# Side-chain substitutions in a minibinder for a DUF550 protein

The target was a DUF550 domain-containing protein from *Marinobacter* sp., and the sequence used may represent one domain of it.

Target sequence: MKKQSDMDNALNNFQQRCFEWSVETFGIRGPTGPLQHLKSECEEAIENPEDITEFADMFLLLQDAAARAGHKMSSVYNAAIDKHTVNTKRDWPPAGETNDQGFTEHKK

The site comprised a helical face running from Asn12 to Glu24, a loop from Gly27 to Gly30, and a helix end and adjoining loop from Ala67 to Lys72. A 69-residue minibinder met it with its first two helices and the loop between them.

Starting binder sequence: SEEEEEQDRRLQRVFFDFLRERFGDSGDRSSPDYQDTFFKAVQIWLEVRKSGKYYTDDEFRALLERELQ

Modelled complex:
Amino acid sequence: MKKQSDMDNALNNFQQRCFEWSVETFGIRGPTGPLQHLKSECEEAIENPEDITEFADMFLLLQDAAARAGHKMSSVYNAAIDKHTVNTKRDWPPAGETNDQGFTEHKK
Amino acid sequence: SEEEEEQDRRLQRVFFDFLRERFGDSGDRSSPDYQDTFFKAVQIWLEVRKSGKYYTDDEFRALLERELQ
Repeated sequence: MKKQSDMDNALNNFQQRCFEWSVETFGIRGPTGPLQHLKSECEEAIENPEDITEFADMFLLLQDAAARAGHKMSSVYNAAIDKHTVNTKRDWPPAGETNDQGFTEHKK
Repeated sequence: SEEEEEQDRRLQRVFFDFLRERFGDSGDRSSPDYQDTFFKAVQIWLEVRKSGKYYTDDEFRALLERELQ
């Protein structure tokens, strides 16, 4: 079948390896636990954004939650590509249209 | 509960035994067919957990066989 790329295989093979370990170690649970853990990990990453392992940890948690919800990581990746395309076609405010001071520009 | 945890541990063994028996001694865990079956089996088990019903080993194995053909 020519529909699954080398990238899809790489994403799914790594996810499968981690998922088997996660199921063996933590048992069969839904995605809520990994998602709650991901919330905590985001706080750690905010404090240390220069540390690539913080982002690696978030990636591992996201991919475990996705697996527990029944989503292969290649599917998540392709959905993100589609979503990005949609986002690039939306009319985003250029810094000022939605009040920059009300969003992230409270730094006067 | 203790009873639910004991069932989870027991059914975990049945779960992995089912996959090993179906995909075998030389099965490629990198194959899409194996991965799809693994993912589906997890969802079946999650439904069992949500139901709160007791399953014997044979009942759970039969459920996996029926749903995963």

All structures and binding outcomes were computed, and none was measured. Each trial made substitutions in the parent, meaning the best binder up to that point.

## Helix 1 and the face of helix 2

Trial 1 changed aspartate 8 to glutamine, and scoring suggested essentially unchanged binding. In helix 1, Asp8 had formed a salt bridge with target Arg29, whereas the neutral Gln8 only grazed target Ile28. Binder Arg49 gave up packing against target Arg29 and gained a hydrogen bond to the Ile28 backbone. The salt bridge appeared dispensable or compensated, and the parent was retained.

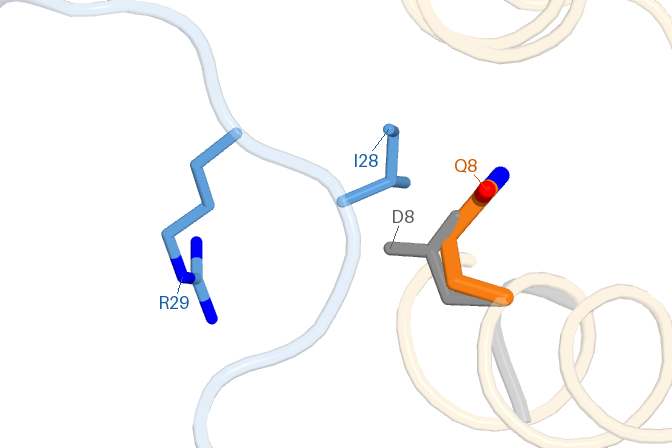
Aspartate 8 to glutamine beside target Ile28 and Arg29, with the old side chain gray, the new one orange and target residues blue. These views use one predicted model apiece and draw its polar contacts as dashes; the description keeps to bonds found in a majority of the models.

Trial 2 combined tyrosine 34 to isoleucine, phenylalanine 39 to valine and arginine 49 to glutamate, all in helix 2. Affinity was estimated to be far below the parent's, and the variant was discarded. Tyr34 had lain against target Gln16 and Glu20, Phe39 against target Phe19, Ala67 and Gly70 to Lys72, and Arg49 beside target Arg29. No reliable pose emerged, so the effect of removing two rings could not be separated from that of reversing a charge.

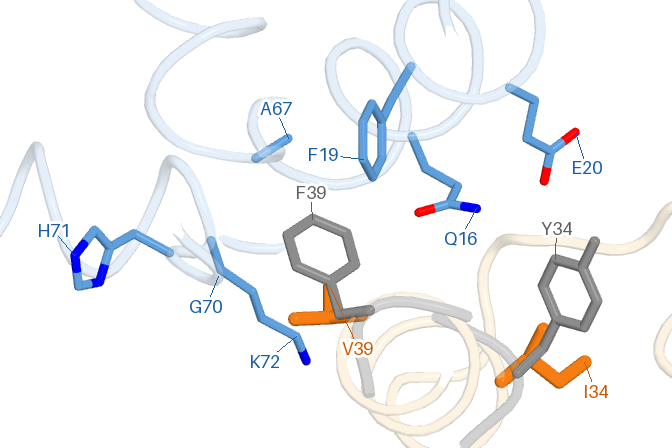
Phenylalanine 39 to valine and tyrosine 34 to isoleucine, with target Gln16, Phe19, Glu20, Ala67 and Gly70 to Lys72.

Trial 3 changed phenylalanine 39 to methionine, leaving an interface plausibly as stable as before. Met39 kept the packing on target Ala67, His71 and Lys72, though not on Phe19 or Gly70. A long, flexible nonpolar side chain could apparently stand in for the ring, but the parent stayed in place.

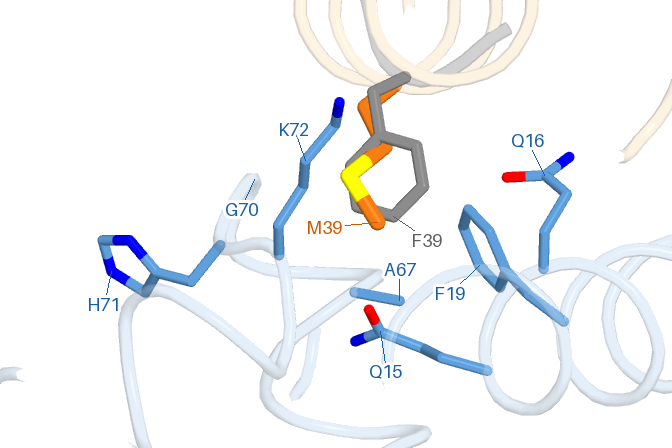
Phenylalanine 39 to methionine, with target Phe19, Ala67, Gly70, His71 and Lys72.

Trial 4 combined serine 30 to asparagine, tyrosine 34 to glutamine and glutamine 35 to asparagine. The predicted affinity trailed the parent's by a wide margin, and the set was dropped. Ser30, in the binder loop, had only brushed target Asn13, while Gln35 hydrogen-bonded to it and packed against target Asn12 and Gln16. Shortening Gln35 or losing the Tyr34 ring may have mattered, but the variant could not be placed with confidence.

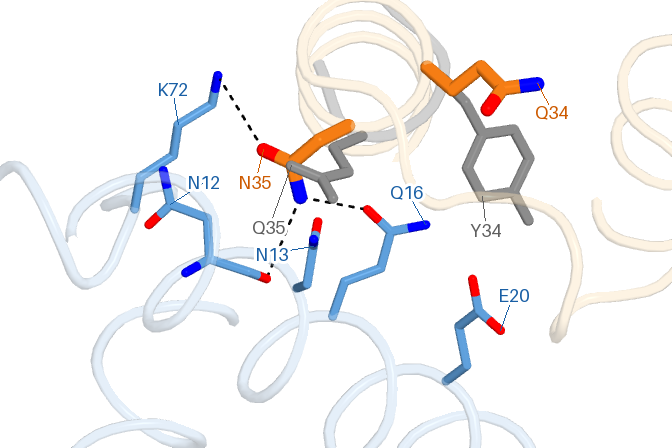
Glutamine 35 to asparagine and tyrosine 34 to glutamine, with target Asn12, Asn13, Gln16 and Glu20.

Trial 5 changed tyrosine 34 to leucine, and binding probably persisted unchanged. Leu34 lost the hydrogen bond to target Glu20 and made only slight contact with it and Gln16. Neither the ring nor its hydroxyl therefore seemed essential. The parent kept Tyr34.

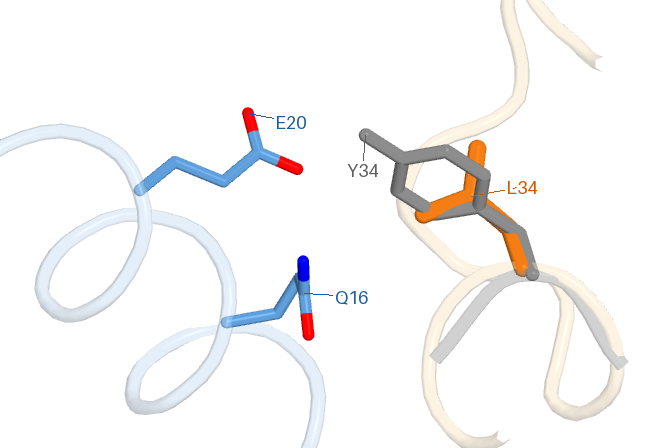
Tyrosine 34 to leucine, with target Gln16 and Glu20.

Trial 6 combined aspartate 8 to glutamine, serine 30 to asparagine and lysine 40 to glutamate. Scoring suggested better binding, and this variant became the parent. Gln8 exchanged the salt bridge for packing on target Ile28, and Asn30 rested more fully against target Asn13. Binder Arg49 shifted from target Arg29 to Ile28, packing on it and bonding to its backbone. Position 40, in helix 2, made no consistent target contact with either charge. Gln8 alone had been neutral, so the other substitutions probably contributed, although neither was isolated.

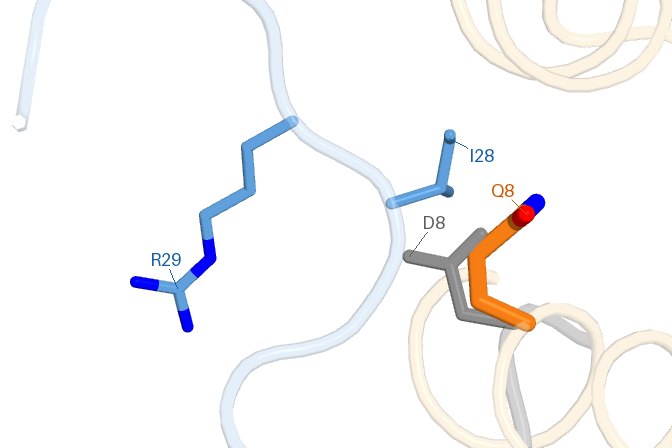
Aspartate 8 to glutamine, with target Ile28 and Arg29.

## Contacts along the target helix

Trial 7 combined arginine 29 to leucine, tyrosine 34 to aspartate and phenylalanine 38 to leucine. Estimated affinity was much lower than the parent's, and none was kept. Binder Arg29 had formed a salt bridge with target Glu20, and Phe38, in helix 2, had covered target Gln16, Phe19 and Glu20. Removing a positive charge and adding a negative one near Glu20 could have been unfavorable, but no dependable pose was available to show this.

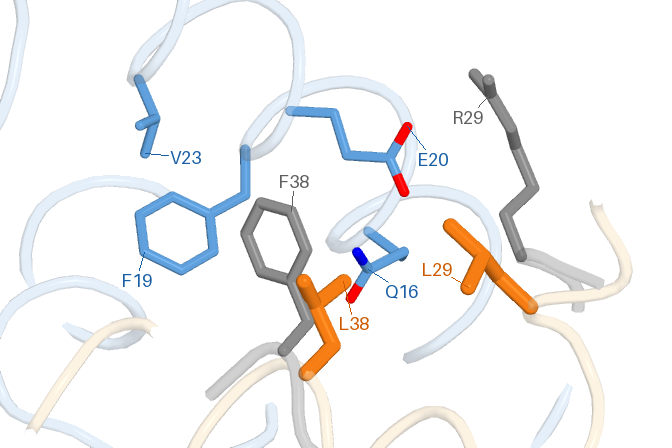
Phenylalanine 38 to leucine and arginine 29 to leucine, laid onto the parent's pose, with target Gln16, Phe19, Glu20 and Val23.

Trial 8 changed phenylalanine 38 to leucine alone. The interface was plausibly far less stable, and Phe38 was retained. The model no longer settled on a pose. Leucine is also nonpolar, so the size and flat shape of the ring against target Phe19 and its neighbors probably mattered. This substitution could by itself have accounted for trial 7.

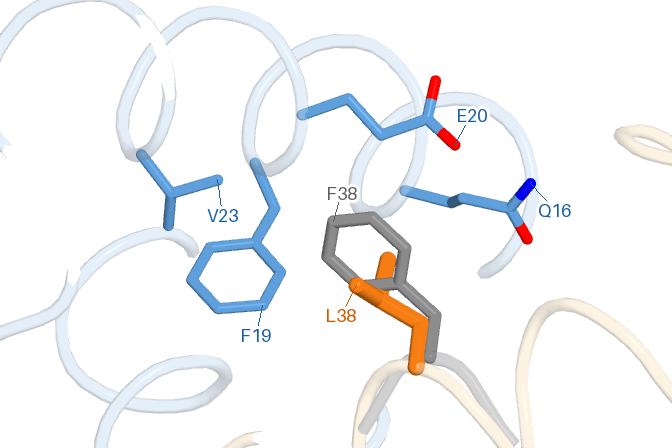
Phenylalanine 38 to leucine, with target Gln16, Phe19, Glu20 and Val23.

Trial 9 changed glutamine 35 to leucine, which conferred a predicted affinity far short of the parent's and was rejected. Leu35 still packed on target Asn12 and Gln16 and also reached Lys72, but could not hydrogen-bond to Asn13. Binder Arg29 and Phe39 lost packing on target Glu20 and Gln15, respectively. This polar patch seemed to need a hydrogen-bonding partner that extra nonpolar contact could not replace.

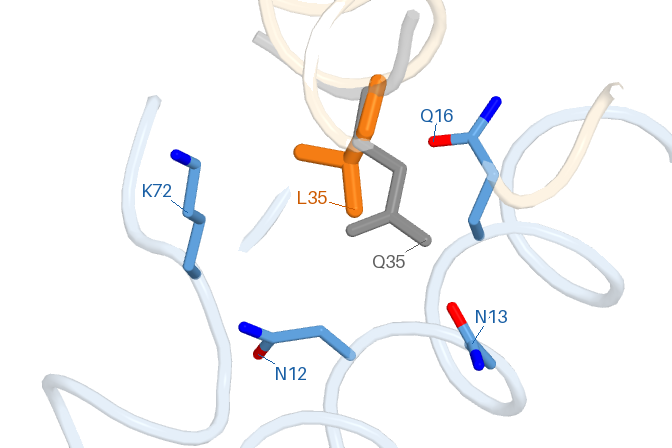
Glutamine 35 to leucine, with target Asn12, Asn13, Gln16 and Lys72.

Trial 10 combined glutamine 12 to asparagine, arginine 29 to lysine and tryptophan 45 to proline. Binding probably deteriorated sharply, and the parent was retained. In helix 1, position 12 moved its hydrogen bond from the backbone of target Glu24 to that of Val23. Lys29 preserved the salt bridge to target Glu20, and Pro45 packed on target Ile28 as Trp45 had. However, binder Gln43 and Arg49 lost their bonds to the backbones of target Arg68 and Ile28. Proline may have distorted helix 2, although it was not tested alone.

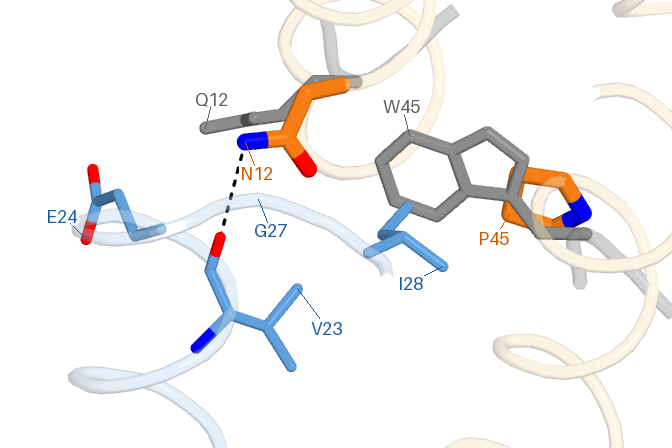
Glutamine 12 to asparagine and tryptophan 45 to proline, with target Val23, Glu24, Gly27 and Ile28.

Trial 11 changed phenylalanine 38 to lysine. Scoring suggested much poorer binding, and the substitution was discarded. No credible pose remained. Although target Glu20 lay nearby, a flexible, charged chain was presumably a poor replacement for the ring against target Phe19.

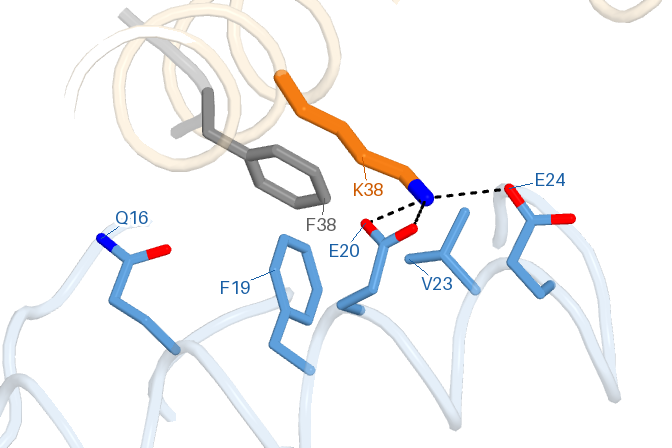
Phenylalanine 38 to lysine, with target Gln16, Phe19, Glu20, Val23 and Glu24.

## The binder loop

Trial 12 changed asparagine 30 to aspartate, and affinity was estimated to be close to the parent's. The similarly shaped Asp30 kept the contact with target Asn13 and added a salt bridge to target Arg17. The cost of stripping water from the charges may have offset their attraction. Asn30 was retained.

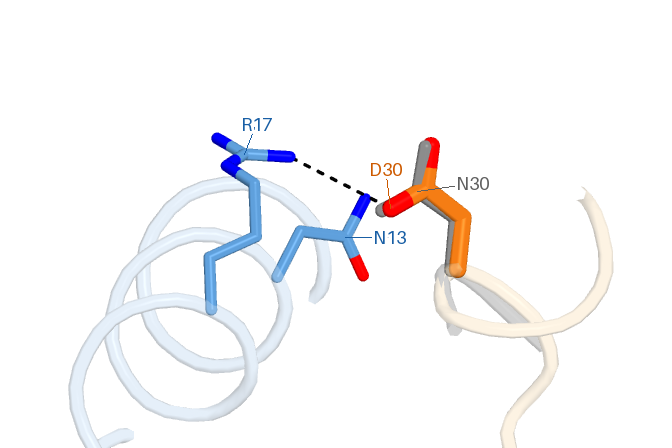
Asparagine 30 to aspartate, with target Asn13 and Arg17.

Trial 13 changed asparagine 30 to histidine, giving a plausibly less stable interface, and was not carried forward. His30 still packed on target Asn13. Binder Arg29 and Phe39 lost packing on target Glu20 and Gln15, while binder Phe16 gained contact with Glu20 and Gln35 bonded to the target Asn12 backbone. The bulkier ring may have shifted the fit, but these exchanges did not clearly explain the decline.

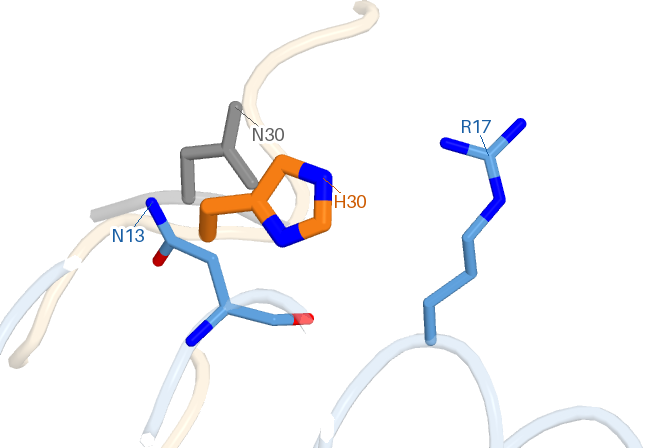
Asparagine 30 to histidine, with target Asn13 and Arg17.

## Around target Val23 and Ile28

Trial 14 combined glutamine 12 to tyrosine, phenylalanine 38 to asparagine and arginine 49 to phenylalanine. Predicted affinity fell far behind the parent's, and the set was dropped. Gln12 and Arg49 had bonded to the backbones of target Glu24 and Ile28, but the variant had no trustworthy pose. Given the earlier single substitutions, losing Phe38 was a likely sufficient cause.

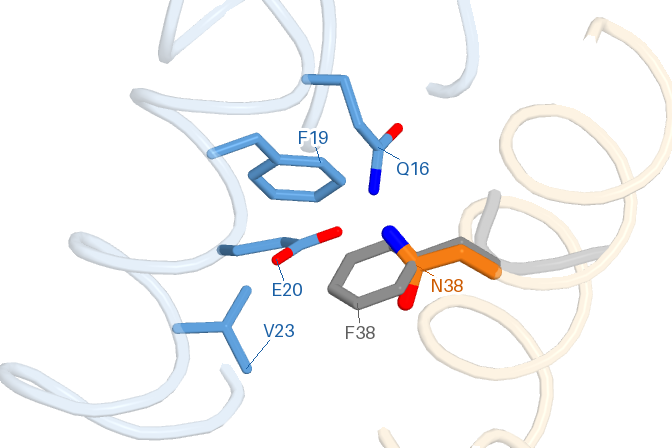
Phenylalanine 38 to asparagine, laid onto the parent's pose, with target Gln16, Phe19, Glu20 and Val23.

Trial 15 changed tryptophan 45 to glycine. Binding probably improved greatly, and the variant became the parent. Gly45 scarcely met target Ile28, and binder Val42 and Arg49 also ceased to pack on it. Helix 1 gained instead: Gln8 packed on target Gly27 and bonded to the Ile28 backbone, and Gln12 added a bond to the target Val23 backbone. Glycine usually destabilizes helices, but removing the bulky indole may have let helix 1 seat more closely. Unlike proline, glycine also keeps the backbone hydrogen-bond donor.

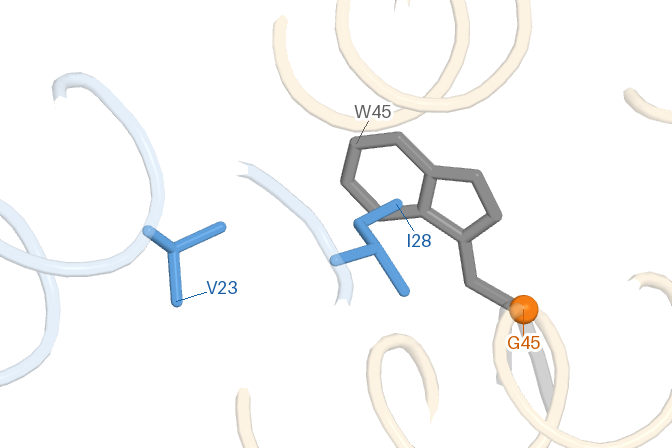
Tryptophan 45 to glycine, with target Val23 and Ile28.

Trial 16 combined leucine 11 to tyrosine, phenylalanine 39 to methionine and tyrosine 55 to leucine. Scoring suggested far weaker binding, and the parent was retained. Position 11, in helix 1, only skimmed target Ile28 before and after, and position 55, in a loop, had no lasting target contact. Met39 lost target Gln15 and Phe19 but gained His71, and binder Gln12 lost its bond to target Val23. Methionine had been tolerated in an earlier parent, so altered packing within the binder was a possible cause, though the contacts left this unresolved.

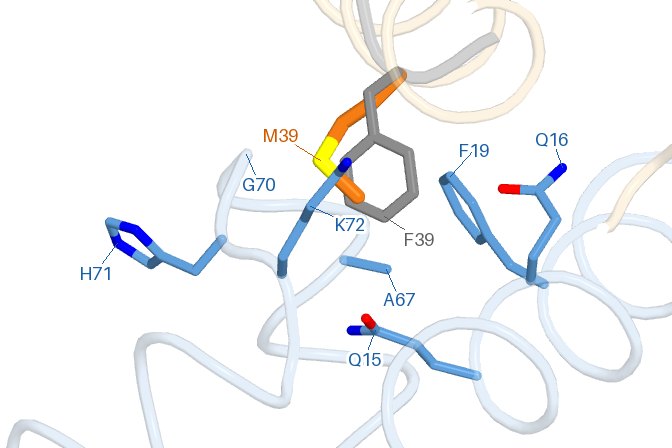
Phenylalanine 39 to methionine, with target Gln15, Phe19, Ala67 and Gly70 to Lys72.

Trial 17 changed glutamine 12 to alanine. Affinity was estimated to be lower than the parent's, and Gln12 was kept. Ala12 could not make the hydrogen bonds to the backbones of target Val23 and Glu24, and only lightly touched Val23, Gly27 and Ile28. Binder Gln8 moved from the Ile28 backbone to target Arg29, which lost its salt bridge with binder Glu5. The long amide side chain appeared to hold helix 1 in position.

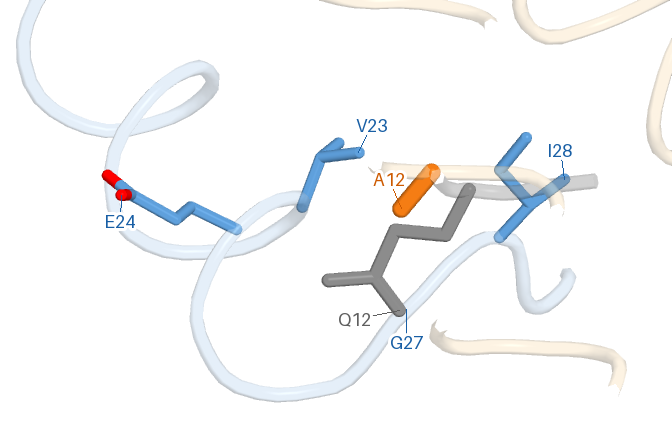
Glutamine 12 to alanine, with target Val23, Glu24, Gly27 and Ile28.

## The resulting interface

The best design came from trial 15 and carried aspartate 8 to glutamine, serine 30 to asparagine, lysine 40 to glutamate and tryptophan 45 to glycine. It was predicted to bind far better than the starting design, with a confidently modelled interface.

Final binder sequence: SEEEEEQQRRLQRVFFDFLRERFGDSGDRNSPDYQDTFFEAVQIGLEVRKSGKYYTDDEFRALLERELQ

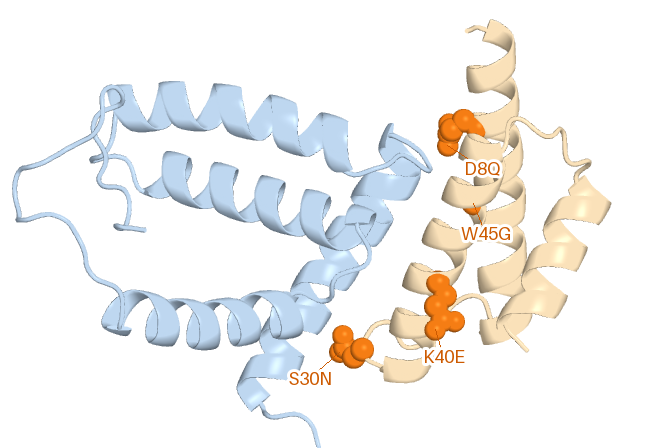
The final complex, with the target pale blue, the binder pale orange and side chains differing from the start as orange spheres.

The predictions favored a binder with an aromatic ring at position 38 against target Phe19 and Val23, and a large nonpolar side chain at 39 toward target Ala67 and Lys72. They favored glutamine at 35 for target Asn13, glutamine at 12 for the target Val23 and Glu24 backbone, and glycine rather than tryptophan at 45, beside target Ile28. Position 34 accepted leucine, and position 30 accepted asparagine or aspartate better than histidine. Removing a salt bridge at 8 or adding one at 30 made little predicted difference. The clearest changes to avoid were leucine or lysine at 38, leucine at 35 and alanine at 12, with proline in helix 2 a suspected liability.